The target was a VOC domain-containing protein from Actinoplanes sp. TBRC 11911.

Target sequence: MQILRTLVRIVVDSLDDSLPLFEDLTDTTGIRFPYREWQIGIAQDFLLVQIPAGTGPAWVIQALCVVDELSETLQTLTDGGAEILRGPTDVPSGRNIIARHSDGMVIEYLLPNADMAKLLQTAG

Starting minibinder sequence: QDEEELYELFFSFLYLFALFFKEKYKARRRRGRGPGRREIMREARKLFNRMFERWARAHGDDEEYRERLERLKERFKKEFLESFEVFFERDQ

In silico complex, binder last:
């Protein structure tokens, strides 16, 4: 089992204020797009989420790890004392496990399907 | 509620797609002209249809789950296709 990529999700008050810093740190031009009532900014492996005041998800994923295998990932998580919140289950990007670690972090572990794996190849 | 979970799972896919598709599009631009807006949107609709069908089929024996996916299909499609508008606004 190997983690191939880690994407960090950061909740911010304002993308206009926050995204330029991460663009500078990563030396990239980021992207922005809406999702529901959120505004999303991406710079390299940083995913910035601007959420309207007074609204929040009941359940916040703080990172997404792309993995090459799920059975060993699941075993490692449970041996380490993580709580499996969901999965393994099929999602548009492949199969995933969502786990709450003992530190309180909620992390998504994704085994990509063929379509997503092709995208990962072209990104590299 | 149950729909919030589906939104979260779809969101996790959406930002992976936006990240990696942007990198592919940028690479094409450096080497020559990339596809136009009409072609990009055609590819996007085709990809969405394939992914949604695969997702629904994977849950084919869970009728309640399938019904929830079908209720959200047009909303997810709209949100997916809107994520491509960034490629045209930033490139003007």
């Amino acid at each position: 089992m190997q983690i191939l990529r880690t994407l960090v999700r950061i909740v911010v008050d304002s993308l206009d204020d926050s995204l330029p810093l991460f663009e500078d740190l990563t030396d990239t031009t980021g992207i922005r797009f809406p999702y529901r009532e959120w505004q999303i900014g991406i710079a390299q492996d940083f995913l910035l989420v601007q959420i309207p005041a007074g609204t929040g998800p009941a359940w916040v994923i703080q990172a997404l790890c792309v993995v090459d295998e799920l059975s060993e990932t699941l075993q490692t998580l449970t041996d380490g004392g993580a709580e499996i919140l969901r999965g393994p289950t099929d999602v548009p990007s492949g199969r995933n496990i969502i786990a709450r670690h003992s530190d309180g972090m909620v992390i998504e572990y994704l085994l990509p399907n063929a379509d997503m794996a092709k995208l990962l190849q072209t990104a590299g | 509620q149950d729909e919030e979970e589906l939104y979260e799972l779809f969101f996790s896919f959406l930002y992976l797609f936006a990240l990696f598709f942007k990198e592919k599009y940028k690479a094409r631009r450096r080497r020559g002209r990339g596809p136009g807006r009409r072609e990009i949107m055609r590819e996007a609709r085709k990809l969405f249809n394939r992914m949604f069908e695969r997702w629904a089929r994977a849950h084919g024996d869970d009728e309640e789950y399938r019904e929830r996916l079908e209720r959200l299909k047009e909303r997810f499609k709209k949100e997916f296709l809107e994520s491509f508008e960034v490629f045209f606004e930033r490139d003007q």

All structures and binding effects here were computed by a model, and none was measured.

## Candidate 1

We began with p.Phe13His, p.Leu14Phe and p.Lys24Val in the binder's first helix. Phe13 had rested on target Pro92, Ser93 and Met116, Leu14 on target Phe33 and Tyr35, and Lys24 had no steady partner. Our model estimated that the trio diminished binding, so the starting design remained the incumbent.

His13 hydrogen-bonded to target Ser93 and Glu108 but left Met116, Phe14 turned to Pro92, and Val24 reached Thr122. Perhaps the new polar bonds did not repay the lost hydrophobic packing.

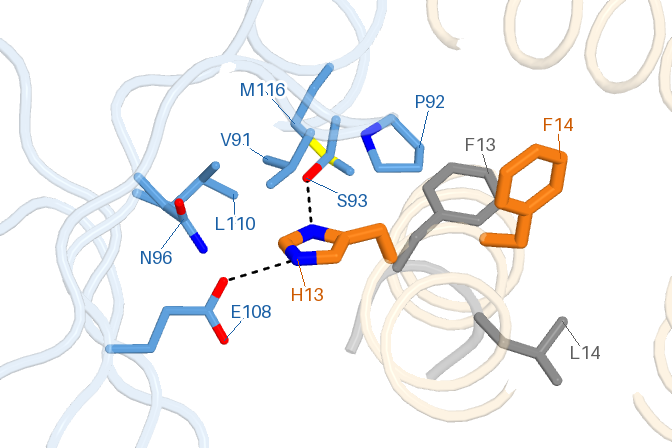
Binder mutations p.Phe13His and p.Leu14Phe near target Pro92, Ser93 and Glu108, with old side chains gray, new ones orange and target residues blue. In every panel, a dashed line is a polar contact in that particular model; the description keeps to bonds found in a majority of the models.

## Candidate 2

Next came p.Trp55Arg, in the second helix. The tryptophan had covered target Val91 and Pro92 and hydrogen-bonded to the backbone of Asp90. When assessed, this candidate was predicted to fall far short of the incumbent.

The model could not place it reliably. That target loop probably needed a broad ring, which a flexible, charged arginine could not supply.

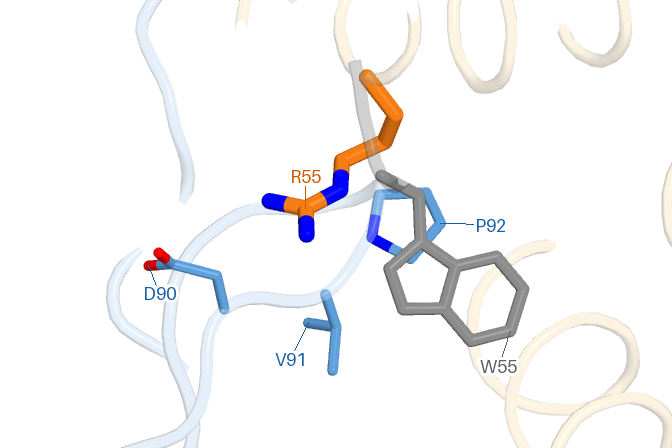
Binder mutation p.Trp55Arg beside target Asp90, Val91 and Pro92.

## Candidate 3

This candidate combined p.Phe17Leu, p.Phe20Leu and, in the third helix, p.Glu79Leu. Phe17 had touched target Leu119, Phe20 target Arg5, Leu119 and Leu120, and Glu79 target Tyr35. The predicted outcome for target engagement was an improvement, and this became the incumbent.

Leu17 only grazed target Leu119, which binder Phe21 now reached. Leu20 kept both target leucines, and Leu79 lay against target Tyr35 and Arg36. Smaller side chains may have fitted the target helix better, or removing a charge may have suited Tyr35; the effects were not separated.

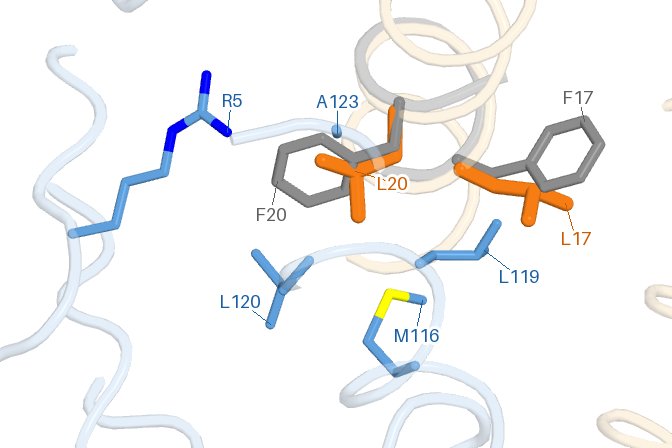
Binder mutations p.Phe20Leu and p.Phe17Leu near target Met116, Leu119 and Leu120.

## Candidate 4

We then had p.Ser12Arg, p.Phe21Gly and p.Lys24Asn. Ser12 had hydrogen-bonded to target Glu108, Phe21 had leaned on Leu119, and Lys24 had brushed Leu119 and Thr122. In this mutant, predicted binding was greatly diminished.

No dependable complex emerged. Arginine may have crowded the serine's site, while glycine removed packing and tends to loosen helices.

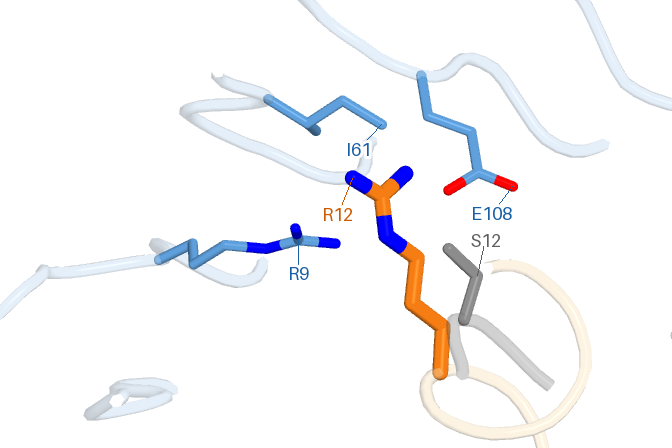
Binder mutation p.Ser12Arg, overlaid on the incumbent's pose, near target Arg9, Ile61 and Glu108.

## Candidate 5

Here the mutations were p.Phe11Met, p.Arg54Leu and p.Phe87Leu. Phe11 had filled a pocket of target Arg9, Tyr35, Trp38, Ile40 and Leu47. Arg54 had formed a salt bridge with target Asp115, and Phe87 had touched Ile31. Binding was evaluated for the set, which was predicted to hurt it badly.

The binder's placement was uncertain. Losing the pocket's ring was a plausible cause, but so was losing the charge pair.

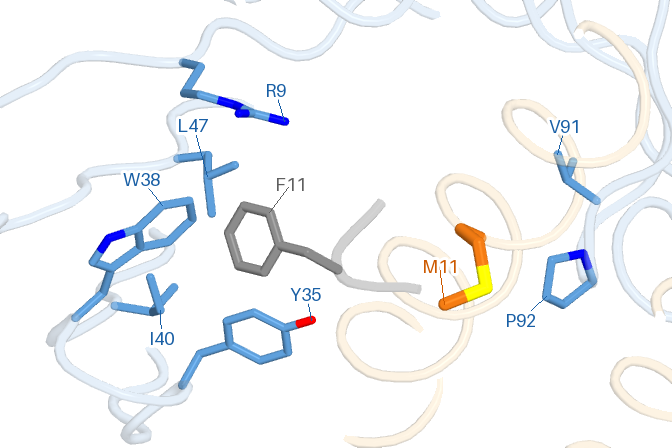
Binder mutation p.Phe11Met, overlaid on the incumbent's pose, among target Tyr35, Trp38, Ile40 and Leu47.

## Candidate 6

The mutation p.Asp91Met changed a residue in the binder's tail with no stable target contact. Its computed effect on binding, judged against the incumbent, was about neutral, and it was not kept.

Met91 just skimmed target Ile31, probably burying too little surface to matter.

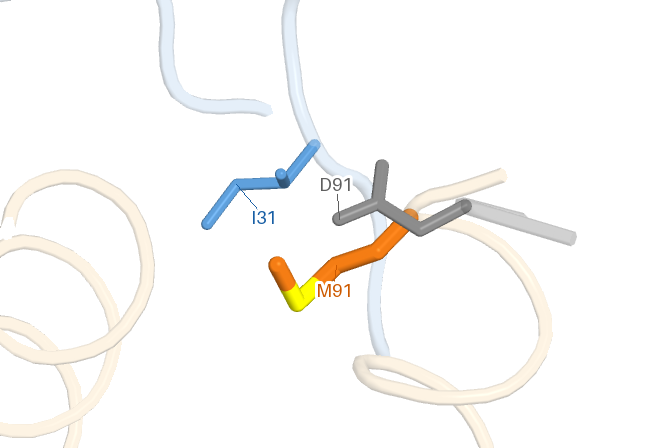
Binder mutation p.Asp91Met near target Ile31.

## Candidate 7

We moved to p.Phe10Glu, p.Leu14Arg and p.Arg54Lys. Phe10 and Leu14 had both met target Tyr35, Leu14 also Phe33, and Arg54 had paired with Asp115. Our model estimated that these mutations sharply diminished binding.

It found no convincing arrangement. Lysine preserved the charge at 54, so the likelier cause was placing charges against the target's aromatic patch.

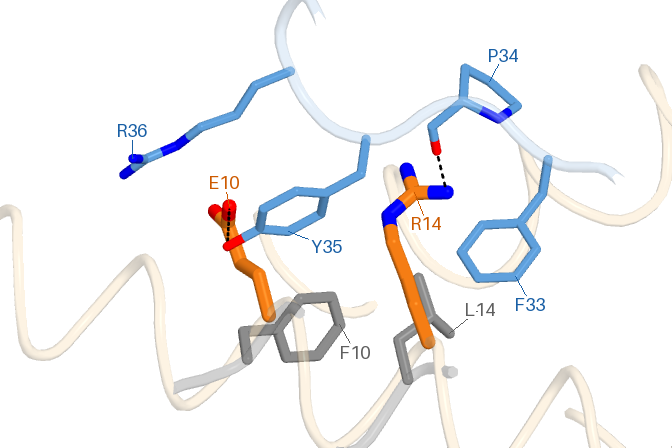
Binder mutations p.Leu14Arg and p.Phe10Glu near target Phe33 and Tyr35.

## Candidate 8

This one carried p.Glu4Gln, p.Arg50Glu and p.Leu79Lys. Glu4 had made a salt bridge with target Arg36, Arg50 another with Asp115, and Leu79 had rested on Tyr35 and Arg36. On assessment, it underperformed the incumbent by a wide predicted margin.

The model gave no trustworthy pose. Besides removing salt bridges, the mutations could have set like charges together: Glu50 by target Asp115, and Lys79 by target Arg36.

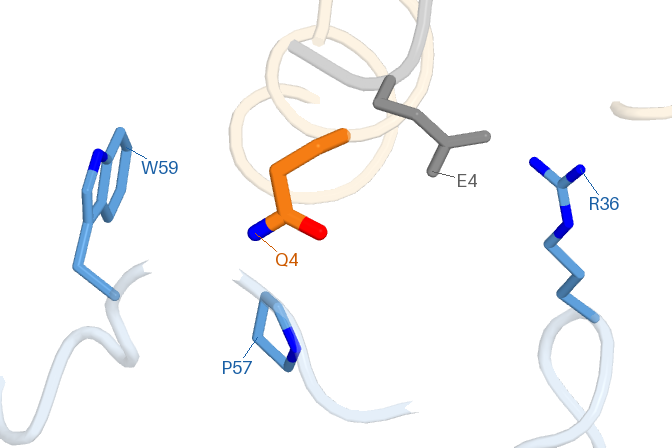
Binder mutation p.Glu4Gln near target Arg36 and Trp59.

## Candidate 9

Then came p.Tyr7Met, p.Leu9Asn and p.Lys24Trp. Tyr7 had lain against target Arg36, with a backbone hydrogen bond to Tyr35. Leu9 had touched target Val91, and Lys24 had lightly met Leu119 and Thr122. The modelled outcome for engagement was a large loss.

Met7 kept the backbone bond, Asn9 added hydrogen bonds to target Arg86 and Asn96, and Trp24 found no lasting partner. Binder Phe10 and Phe21 lost their packing, which may have outweighed the new bonds.

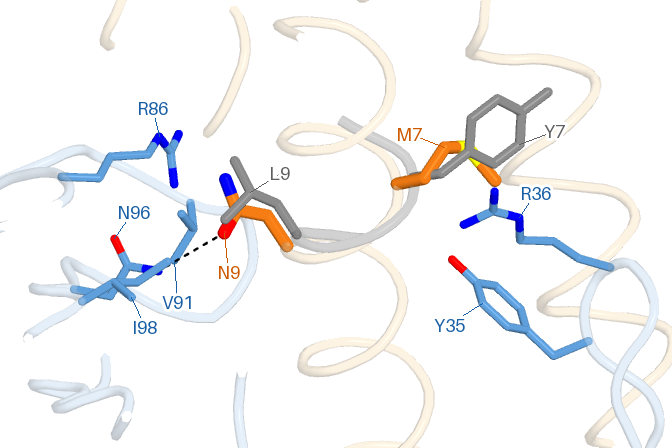
Binder mutations p.Leu9Asn and p.Tyr7Met near target Tyr35, Arg36, Arg86 and Asn96.

## Candidate 10

With p.Lys22Arg, the residue replaced had been lying on target Ile31. Predicted binding was essentially preserved in the mutant, and the incumbent stayed.

Arg22 kept that contact and hydrogen-bonded to the backbone of target Thr29. Either long, basic side chain apparently served.

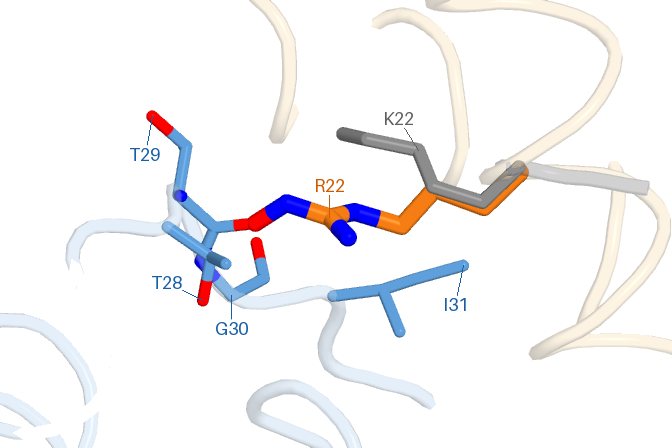
Binder mutation p.Lys22Arg beside target Thr29 and Ile31.

## Candidate 11

The mutation p.Phe87Tyr added a hydroxyl to a third-helix ring resting on target Ile31. When evaluated, it was predicted to help binding, and it entered the incumbent.

Tyr87 still sat on target Ile31, so the contacts did not explain the gain. A hydroxyl may simply have suited a partly exposed edge.

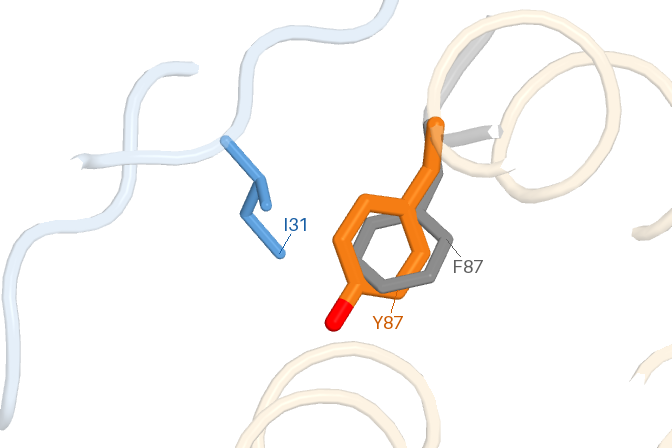
Binder mutation p.Phe87Tyr against target Ile31.

## Candidate 12

We next saw p.Leu16Phe, p.Leu19Asp and p.Ser83Thr. Leu16 had contacted target Met116, Leu19 target Leu7 and Gln44, and Ser83 target Phe33. Their predicted effect on binding, against the incumbent, was a severe reduction.

No reliable complex was obtained. An aspartate against target Leu7 was probably costly, although added bulk at 16 or 83 could have contributed.

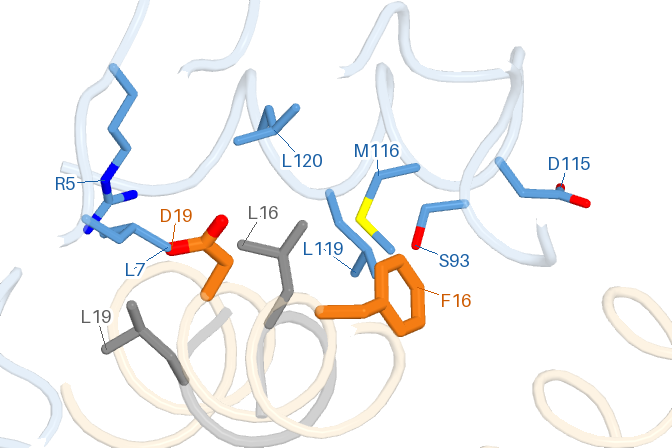
Binder mutations p.Leu19Asp and p.Leu16Phe, overlaid on the incumbent's pose, near target Leu7 and Met116.

## Candidate 13

Here p.Tyr7Arg alone replaced the residue that packed on target Arg36 and bonded to the Tyr35 backbone. Our model estimated that it greatly diminished binding.

The binder shifted, and Arg7 lay on target Tyr35 and Trp38 without the backbone bond. Binder Glu4 also lost its salt bridge to target Arg36. The tyrosine ring may have held this end in place, a role poorly suited to a positive charge beside that arginine.

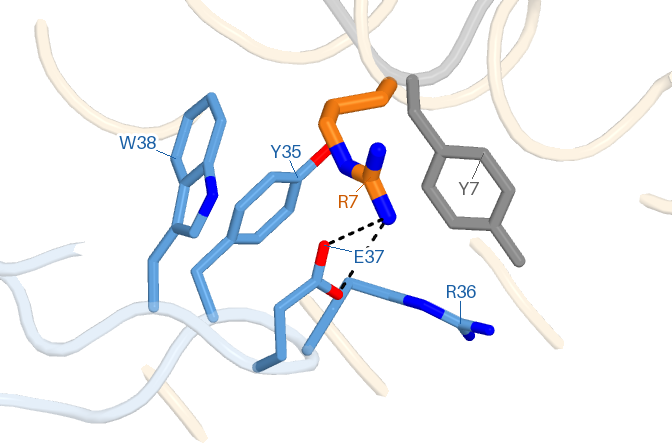
Binder mutation p.Tyr7Arg near target Tyr35, Arg36 and Trp38.

## Candidate 14

This candidate joined p.Phe11Trp, p.Phe13Tyr and p.Ala58Leu. Phe11 had occupied the pocket by target Trp38, Phe13 had touched Pro92 and Met116, and Ala58 had met Asp90. Once assessed, it was expected to perform far below the incumbent.

Its position on the target was unresolved. Every side chain had grown, suggesting crowding, though the methionine candidate had also fared poorly, so the pocket may have required phenylalanine's particular shape.

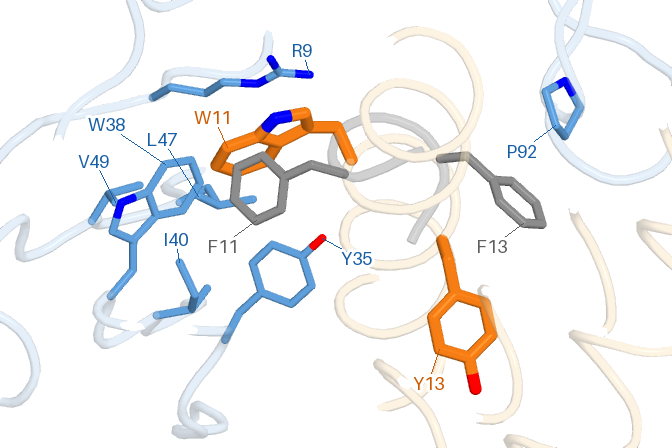
Binder mutations p.Phe11Trp and p.Phe13Tyr near target Trp38, Ile40, Leu47 and Pro92.

## Candidate 15

We turned to p.Tyr7Glu, p.Lys22Arg and p.Lys24Ile. Tyr7 had engaged target Tyr35 and Arg36, Lys22 target Ile31 and the Thr29 backbone, and Lys24 target Thr122. The computed outcome for engagement was a heavy loss.

The binder moved, and Glu7 kept only the backbone bond. Arg22 retained target Ile31 without the Thr29 bond, and Ile24 touched Thr122. Since p.Lys22Arg alone had been neutral, and every replacement of Tyr7 had accompanied a large predicted loss, the missing ring was the main suspect.

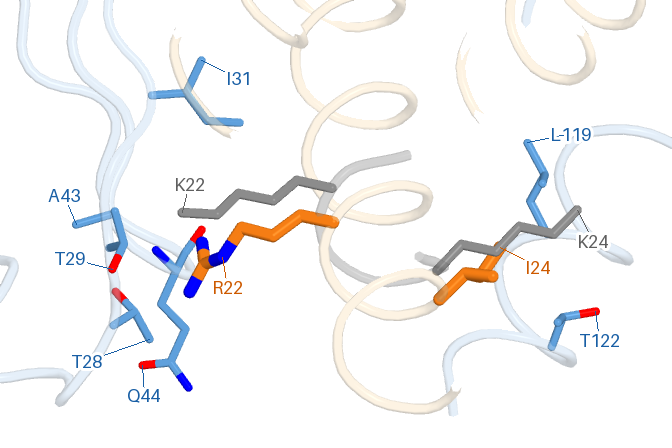
Binder mutations p.Lys22Arg and p.Lys24Ile near target Thr29, Ile31 and Thr122.

## Candidate 16

Here we had p.Glu23Asp, p.Lys24Ile and p.Ala58Lys. Binder Glu23 had paired with target Arg5 and touched Ala123 and Gly124, while sitting close to the like-charged Asp45. Lys24 had touched target Thr122, and Ala58 target Asp90. Predicted binding was enhanced in this mutant, which became the incumbent.

The shorter Asp23 kept the salt bridge and no longer approached target Asp45. Ile24 spread across target Leu119, Thr122 and Ala123, and Lys58 formed a salt bridge with Asp90. Any could have helped, though Ile24 had not rescued the previous candidate.

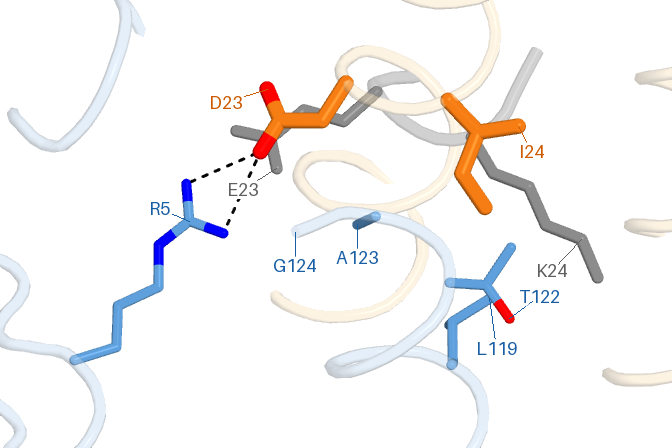
Binder mutations p.Glu23Asp and p.Lys24Ile near target Arg5, Leu119, Thr122 and Ala123.

## The final design and its target

Candidate 16 was the best overall, predicted to bind far better than the start and with a confidently modelled interface. It carried p.Phe17Leu, p.Phe20Leu, p.Glu23Asp, p.Lys24Ile, p.Ala58Lys, p.Glu79Leu and p.Phe87Tyr.

Final sequence: QDEEELYELFFSFLYLLALLFKDIYKARRRRGRGPGRREIMREARKLFNRMFERWARKHGDDEEYRERLERLKERFKKLFLESFEVYFERDQ

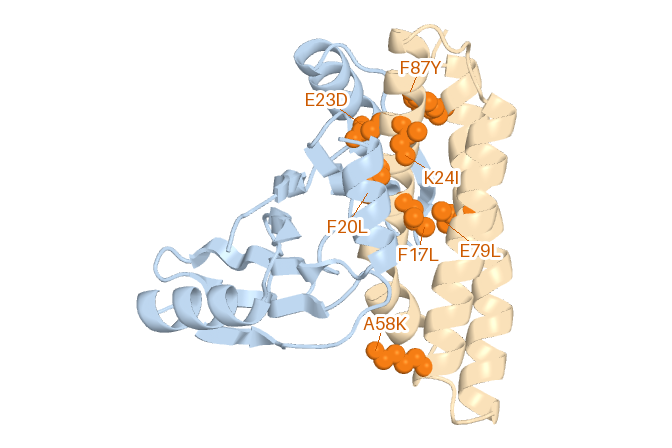
The final complex, with the target pale blue, the binder pale orange and the mutated side chains as orange spheres.

The predictions favored a largely hydrophobic first helix, with Phe11 in the pocket by target Trp38, Leu14 on target Tyr35 and Leu19 on target Leu7. Aliphatic residues at binder positions 17, 20 and 24 suited the target helix from Met116 to Ala123. Single mutations gave the clearest support to three binder rings: Tyr7 by target Tyr35 and Arg36, Trp55 over target Val91 and Pro92, and Tyr87 on target Ile31.

Around that core, the predictions favored complementary charges: binder Asp23 with target Arg5, binder Arg50 and Arg54 with target Asp115, and binder Lys58 with target Asp90. They weighed against charging hydrophobic contacts, reversing paired charges, resizing Phe11 or trading packing for hydrogen bonds, although those lessons came largely from mutations tested together.